A binder for this site on an FCD domain-containing protein from Actinomycetes faces a mixed chemical problem. The helical surface sets hydrophobic side chains among acids, arginines and small polar groups, and any polar group that is covered gives up some of its contact with water. All the structures and binding changes described here are computed predictions, not measurements.

The target sequence is: MGAEENDRDFSPMLYDVMRELATQLSGRYVEWMDQASSASDEAHWRAEHFRVMREARAVDPDSRSAIEEHTAKIRAELADMPLHAPVLT

The starting binder, an 89-residue minibinder, is: GVKEVKKLPIRKDDEDGRLFVKAYAVVEQDGKEKEYDFFILAKDKENKGKYLVLYSDVDTEEEHGLDDVEVPGVKTREQVIELIKKVLA

Backbone model:
Amino acid sequence: MGAEENDRDFSPMLYDVMRELATQLSGRYVEWMDQASSASDEAHWRAEHFRVMREARAVDPDSRSAIEEHTAKIRAELADMPLHAPVLT
Amino acid sequence: GVKEVKKLPIRKDDEDGRLFVKAYAVVEQDGKEKEYDFFILAKDKENKGKYLVLYSDVDTEEEHGLDDVEVPGVKTREQVIELIKKVLA
């Protein structure tokens, strides 16, 4: 009886929070895409936007651990992002 | 035509103030049902009817980007549907 309490404590809002963060992160890459001064940098940031969207879509919505792991990944990526788009070329 | 649009809450970037919208569209094309993920970003803080649109076909993962899509706005479900129809036309 007690062994399943963590699964039953799983809030549906965890998935929504992860998707909101993914939207925020993907939006940062779109802003960087718009700031880019070269077609090469623009293409790189566009690819990062689609990567973020694809990875979030792939997360199992029924797995608490997968959602929490991906949320931590997104938060770490956001925390490491500089204010302005780095120049890659 | 468009059969369904799931619109996520409208969000603003805190530093840029530009409006962005996430939408999931189900459409009927050539007698087949297709699904697309849309990301729509206002080109300016005043939301003056120009939008950057990034979208992908969920099944094939084909990715598309359109600059300067012109529609009156994206604050209502009907406005988002109108943009999607224009983009997929």

Every substitution is made in the binder. Each design is built on the current lead, initially the starting sequence, and compared with it.

## Design 1

What does Asp13→Gly/Phe39→Asn/Leu54→Phe/Glu61→Asp do?

It is predicted to bind worse. In the current lead, Phe39 rests against the target's Thr23, Gly27, Val30 and His49, and Leu54 against its Met33, Arg46, His49 and Phe50. Disturbing both patches is a plausible cause, but the variant cannot be placed reliably, and no single substitution can be blamed.

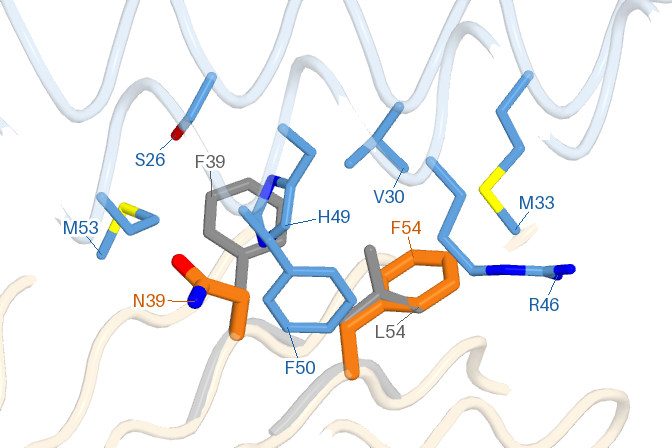
Leu54→Phe/Phe39→Asn is overlaid on the earlier pose near target Val30, His49 and Phe50, with old side chains gray, new ones orange and target residues blue. Here and below, any dashes link polar atoms that lie close in one sampled model; the discussion ignores those that don't recur across predictions.

## Design 2

How does Arg11→Phe fare?

Predicted binding is about the same. A salt bridge to the target's Glu20 gives way to packing against that residue. Elsewhere, binder Tyr24 gains contact with target Arg19, while binder Leu41 and Lys43 lose their partners. These changes may roughly cancel, and the substitution is not kept.

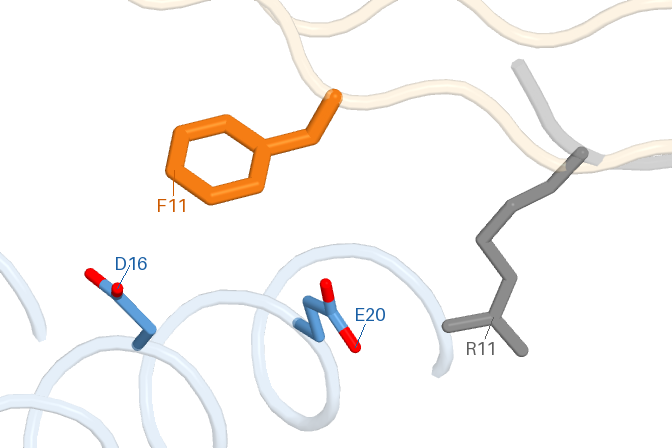
Arg11→Phe is shown near target Asp16 and Glu20, with the old binder overlaid on the new pose.

## Design 3

What happens with Leu54→Phe alone?

This design is predicted to bind worse, and its position on the target is uncertain. Both side chains are hydrophobic, so the likely difficulty is shape: a larger, rigid ring may fit less well among the target's Met33, Arg46, His49 and Phe50.

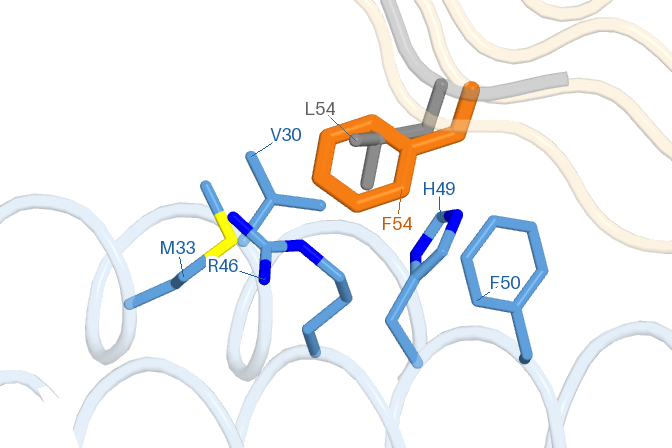
Leu54→Phe is shown with target Val30, Met33, Arg46, His49 and Phe50.

## Design 4

Does His64→Asn, on strand 6, make a difference?

The prediction hardly moves, and the current lead stays. Histidine only grazes the target's Phe50, and asparagine only grazes its Arg46 and Phe50, which suggests a peripheral position.

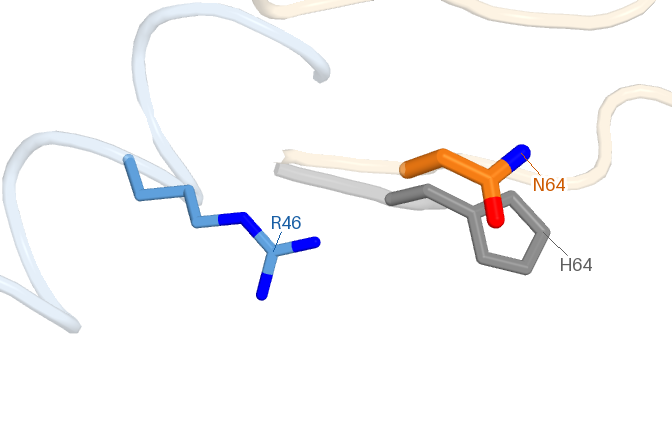
His64→Asn is shown beside target Arg46.

## Design 5

What follows from Asp13→Ala/Asp16→Asn?

The design is predicted to bind better and becomes the current lead. Both binder aspartates lie near the target's negatively charged Glu31. Afterwards, Ala13 has no lasting contact, Asn16 only brushes that glutamate, and some contacts elsewhere disappear. Relief of charge repulsion is therefore the likeliest explanation, though the share of each substitution is unknown.

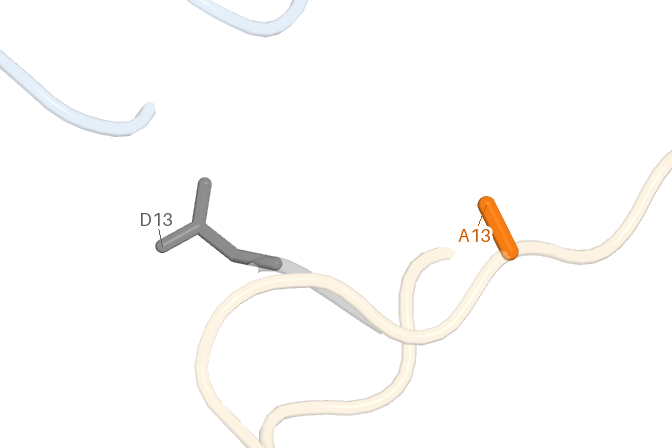
Asp13→Ala is shown with the old binder overlaid on the new pose and no target residue near enough to draw.

## Design 6

What is the effect of Phe39→Ile, on strand 4?

Predicted binding is worse. The current lead's ring lies against the target's Gly27, Val30 and His49. Isoleucine is also hydrophobic, but it branches next to the backbone and may sit awkwardly against the helices. The modelled complex is too uncertain to confirm this.

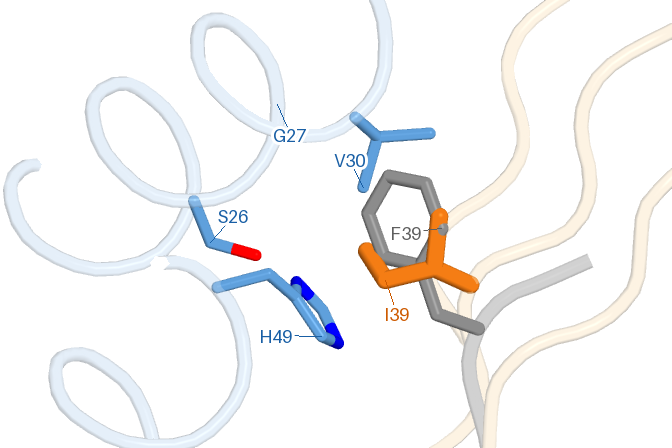
Phe39→Ile is shown with target Ser26, Gly27, Val30 and His49.

## Design 7

How does Leu54→Thr, on strand 5, compare?

It is predicted to bind far worse, with no dependable placement on the target. Leucine nestles against the target's Met33, His49 and Phe50, whereas threonine is shorter and brings a hydroxyl to this largely nonpolar patch. Together with the phenylalanine result, this suggests that both leucine's shape and its hydrophobicity matter.

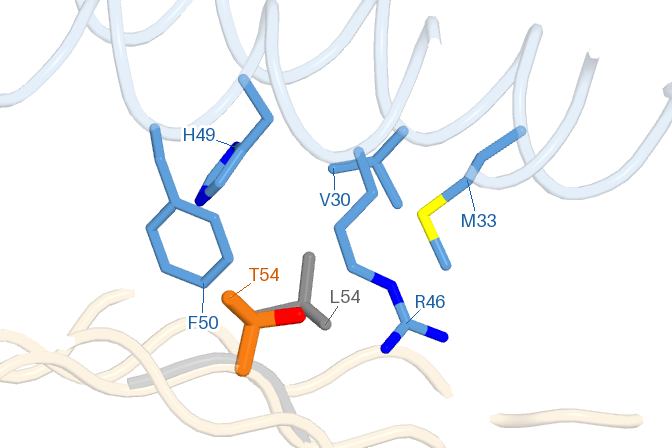
Leu54→Thr is overlaid on the earlier pose among target Val30, Met33, Arg46, His49 and Phe50.

## Design 8

What about Phe39→Asn by itself?

The variant is predicted to bind worse. An amide replaces the ring beside the target's Gly27, Val30 and His49, and partly burying so polar a group may cost more than it returns. No trustworthy bound structure is available to test that inference.

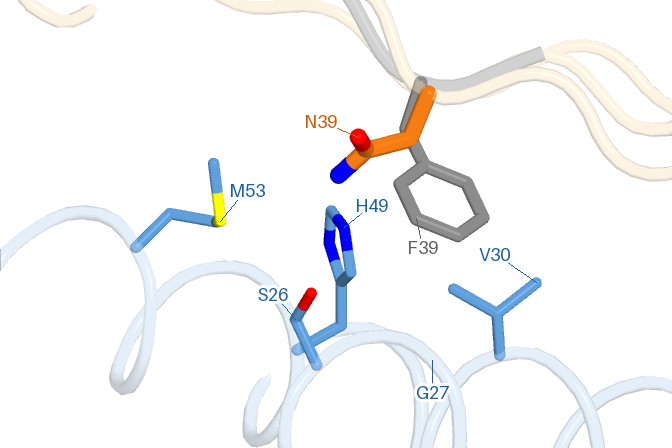
Phe39→Asn is shown with target Ser26, Gly27, Val30, His49 and Met53.

## Design 9

Where does Arg11→Met/Glu15→Trp/Leu52→Val/Glu61→Asp leave the binder?

Predicted binding is essentially unchanged, so none of these is carried forward. Met11 trades a salt bridge with target Glu20 for contact with target Thr23, and Val52 scarcely reaches target Met33. Meanwhile, Trp15 hydrogen-bonds to target Glu31 in place of a like-charge encounter, and Asp61 pairs with target Arg57. Gains and losses may offset each other.

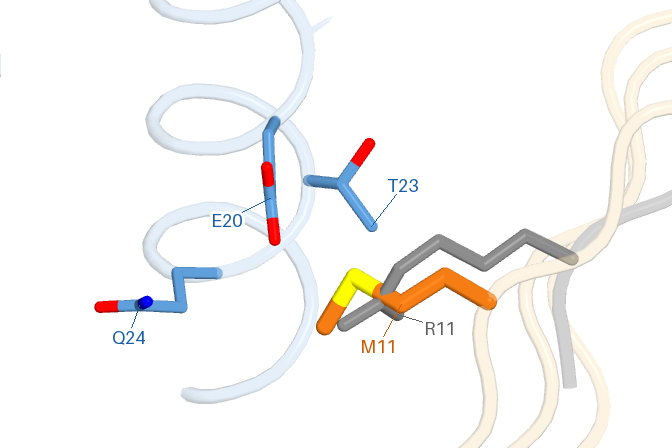
Arg11→Met is shown with target Glu20, Thr23 and Gln24.

## Design 10

What does Lys22→Thr do on strand 3?

This design is predicted to bind far better and becomes the current lead. Threonine keeps lysine's packing against the target's Thr23 and Met53 and adds a hydrogen bond to that Thr23. Binder Ala13 also settles against target Thr23 and Gln24. A short, neutral side chain probably suits this spot better than a long, positive one, which in the starting design lies near the target's Arg19.

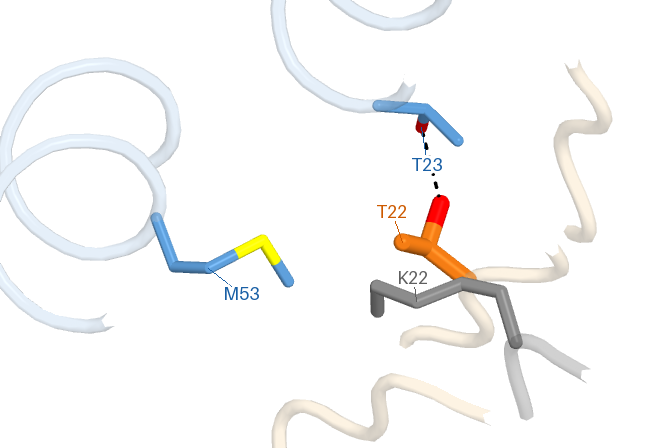
Lys22→Thr is shown with target Thr23 and Met53.

## Design 11

How does Lys6→Glu/Lys12→Ile/Tyr24→Lys/Asp37→Glu turn out?

Predicted binding is far worse. Binder positions 6 and 12 have little or no contact either way. Tyr24 and Asp37, however, both lie against the target's Arg57, and that packing is lost even though Glu37 keeps the salt bridges to target Arg19 and Arg57. Binder Ala13 and Glu15 also lose contacts, so the damage may have several sources.

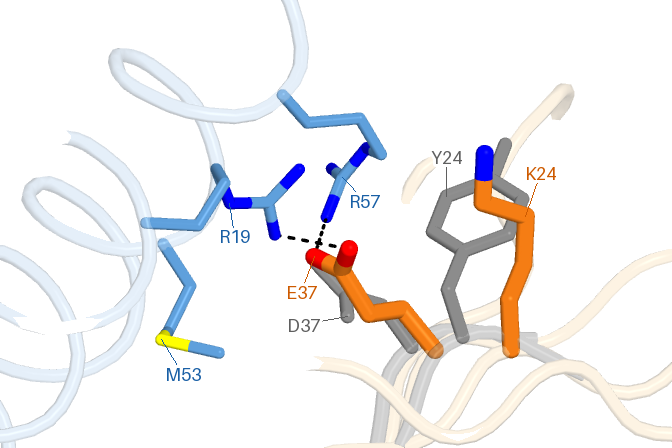
Asp37→Glu/Tyr24→Lys is shown with target Arg19, Met53 and Arg57.

## Design 12

What comes of Glu15→Tyr/Phe20→Asn/Thr22→Asp/Phe39→His?

The combination is predicted to bind far worse. New polar contacts do form: Tyr15 with target Arg28, Asp22 with target Arg19, and His39 with target Ser26. But Phe20, which covers the target's Gln24, Gly27 and Glu31, becomes an asparagine that hardly reaches the helix. The new bonds may not repay the lost packing and the cost of stripping water from polar groups.

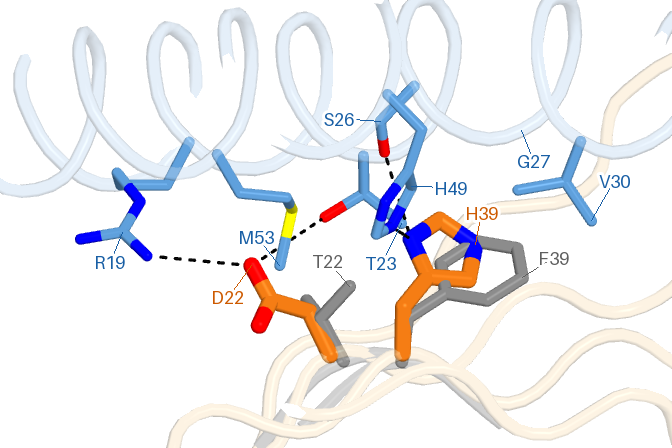
Phe39→His/Thr22→Asp is shown with target Arg19, Thr23, Ser26, His49 and Met53.

## Design 13

How does the binder respond to Glu15→Ile/Phe39→Asn/Leu54→Phe/His64→Lys?

It is predicted to bind far worse. The contacts do not readily explain this: Asn39 hydrogen-bonds to target Ser26 and His49, Phe54 packs broadly, Ile15 meets target Gly27 and Glu31, and Lys64 stays marginal. Salt bridges from binder Glu15 and Arg18 are lost, but the stronger clue is that Asn39 and Phe54 each worsen predicted binding alone in earlier designs.

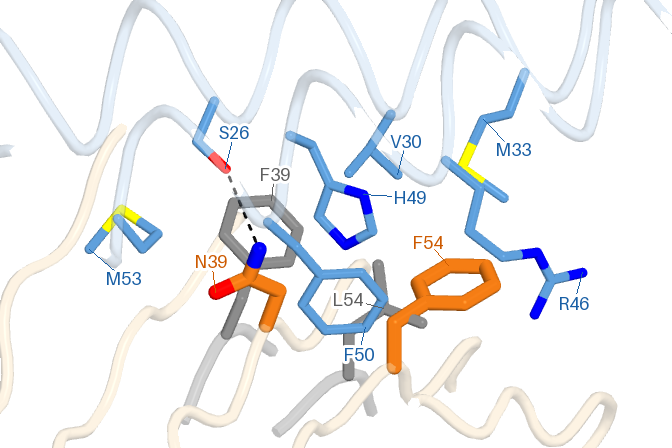
Phe39→Asn/Leu54→Phe is shown with target Ser26, Val30, Met33, His49 and Phe50.

## Design 14

What happens with Lys12→Thr/Glu15→Ile/Phe39→Gly/Glu46→Asn?

The design is predicted to bind better, and all four substitutions pass into the current lead. Ile15 gives up a salt bridge to target Arg28, but removes an acid near target Glu31 and lies along the target's Gln24, Gly27, Arg28 and Glu31. Binder Asn16 now hydrogen-bonds to that glutamate, while binder positions 12 and 46 make little or no contact.

Gly39 only skims target His49, so the ring is dispensable in this combination. Perhaps having no side chain there is easier to accommodate than a branched or polar one. No design isolates these substitutions, so the credit belongs to the set.

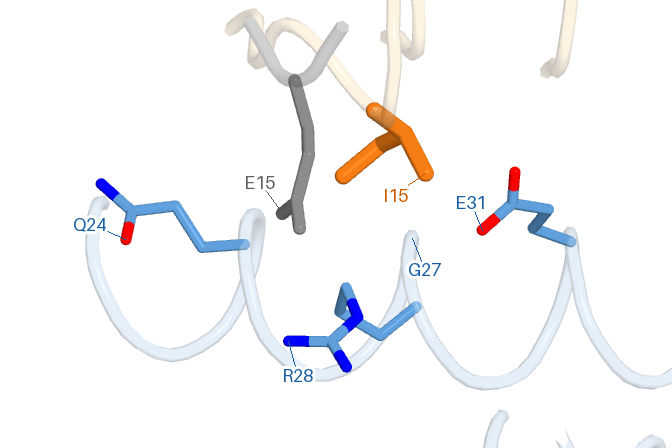
Glu15→Ile is shown with target Gln24, Gly27, Arg28 and Glu31.

## Design 15

What is the result of Ala13→Glu/Phe20→His/Thr22→Leu/Glu63→Phe?

Predicted binding is far worse, and no clear bound arrangement emerges. Leucine cannot make Thr22's hydrogen bond to target Thr23, nor phenylalanine Glu63's salt bridges to target Arg46 and Arg54. Binder position 13 also regains an acid, and position 20 becomes more polar. Any of these could contribute.

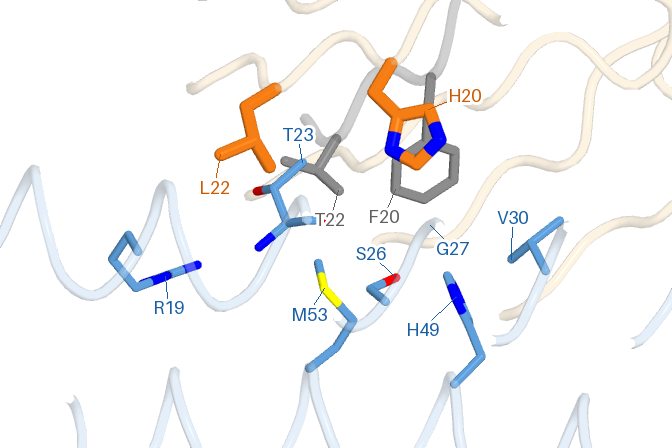
Phe20→His/Thr22→Leu is shown with target Thr23, Ser26, Gly27, Val30 and Met53.

## Design 16

How does Arg11→Tyr/Thr12→Lys/Tyr24→Thr/Ser56→Thr compare?

It is predicted to bind about as well, and the current lead stays. Tyr11 covers much the same surface as arginine, with a hydrogen bond replacing the salt bridge to the target's Asp16 and no positive charge beside its Arg19. That may balance the lost packing of Tyr24 on target Arg57 and of Ser56 on target Phe50. Binder position 12 remains at the fringe.

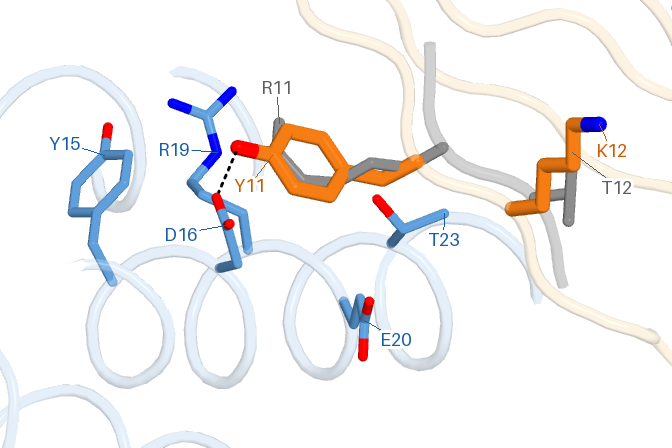
Arg11→Tyr/Thr12→Lys is shown with target Tyr15, Asp16, Arg19, Glu20 and Thr23.

## Design 17

What does Ile15→Asp/Asn16→Arg/Phe20→Leu/Glu63→Phe do?

The variant is predicted to bind far worse, and it sits differently on the target. Asp15 and Leu20 make no stable contact, and Arg16 lacks asparagine's hydrogen bond to target Glu31. Phe63 lands on the patch around target Val30, Met33, His49 and Phe50 that Leu54 occupies in the current lead. Losing the contacts of strands 2 and 3 while adding a ring elsewhere may drive the shift.

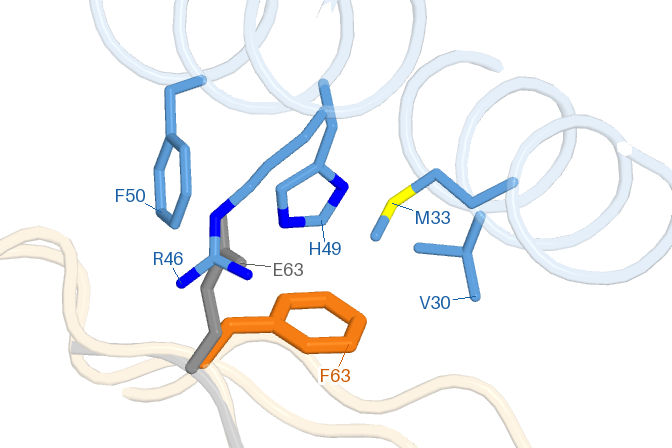
Glu63→Phe is shown with target Val30, Met33, Arg46, His49 and Phe50, with the old binder overlaid on the new pose.

## What the predictions favor

Design 14 is the best overall and is predicted to bind far better than the start. It carries Lys12→Thr/Asp13→Ala/Glu15→Ile/Asp16→Asn/Lys22→Thr/Phe39→Gly/Glu46→Asn.

Its sequence is: GVKEVKKLPIRTADINGRLFVTAYAVVEQDGKEKEYDFGILAKDKNNKGKYLVLYSDVDTEEEHGLDDVEVPGVKTREQVIELIKKVLA

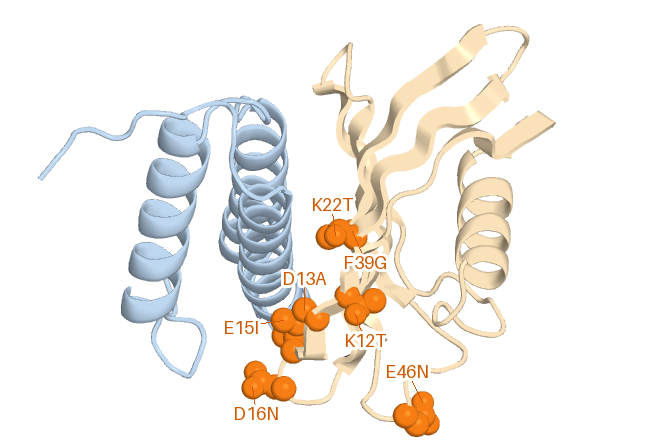
The whole final complex is shown with the target pale blue, the binder pale orange and the side chains that differ from the start as orange spheres.

The predictions favor a sheet that lays well-sized, mostly neutral side chains across the target's helices. The clearest evidence, from single substitutions, supports binder Leu54 against target Met33, His49 and Phe50, and binder Thr22 hydrogen-bonded to target Thr23. Grouped substitutions suggest keeping aromatic Phe20 over target Gly27 and Val30, along with small Ala13, hydrophobic Ile15 and neutral, polar Asn16 along the target's stretch from Thr23 to Glu31.

Around this center, the modelled charges are largely complementary: binder Arg18 and Lys43 meet target Asp34, binder Asp37 meets target Arg57, and binder Glu63 meets target Arg46 and Arg54. Binder positions 11 and 64 appear tolerant of change.

The predictions argue against clustering acids near target Glu31, and against lysine at binder position 22, phenylalanine or threonine at 54, and isoleucine or asparagine at 39, where phenylalanine or, in the final combination, glycine is accommodated. They also disfavor designs that add polar contacts at the expense of well-fitted packing.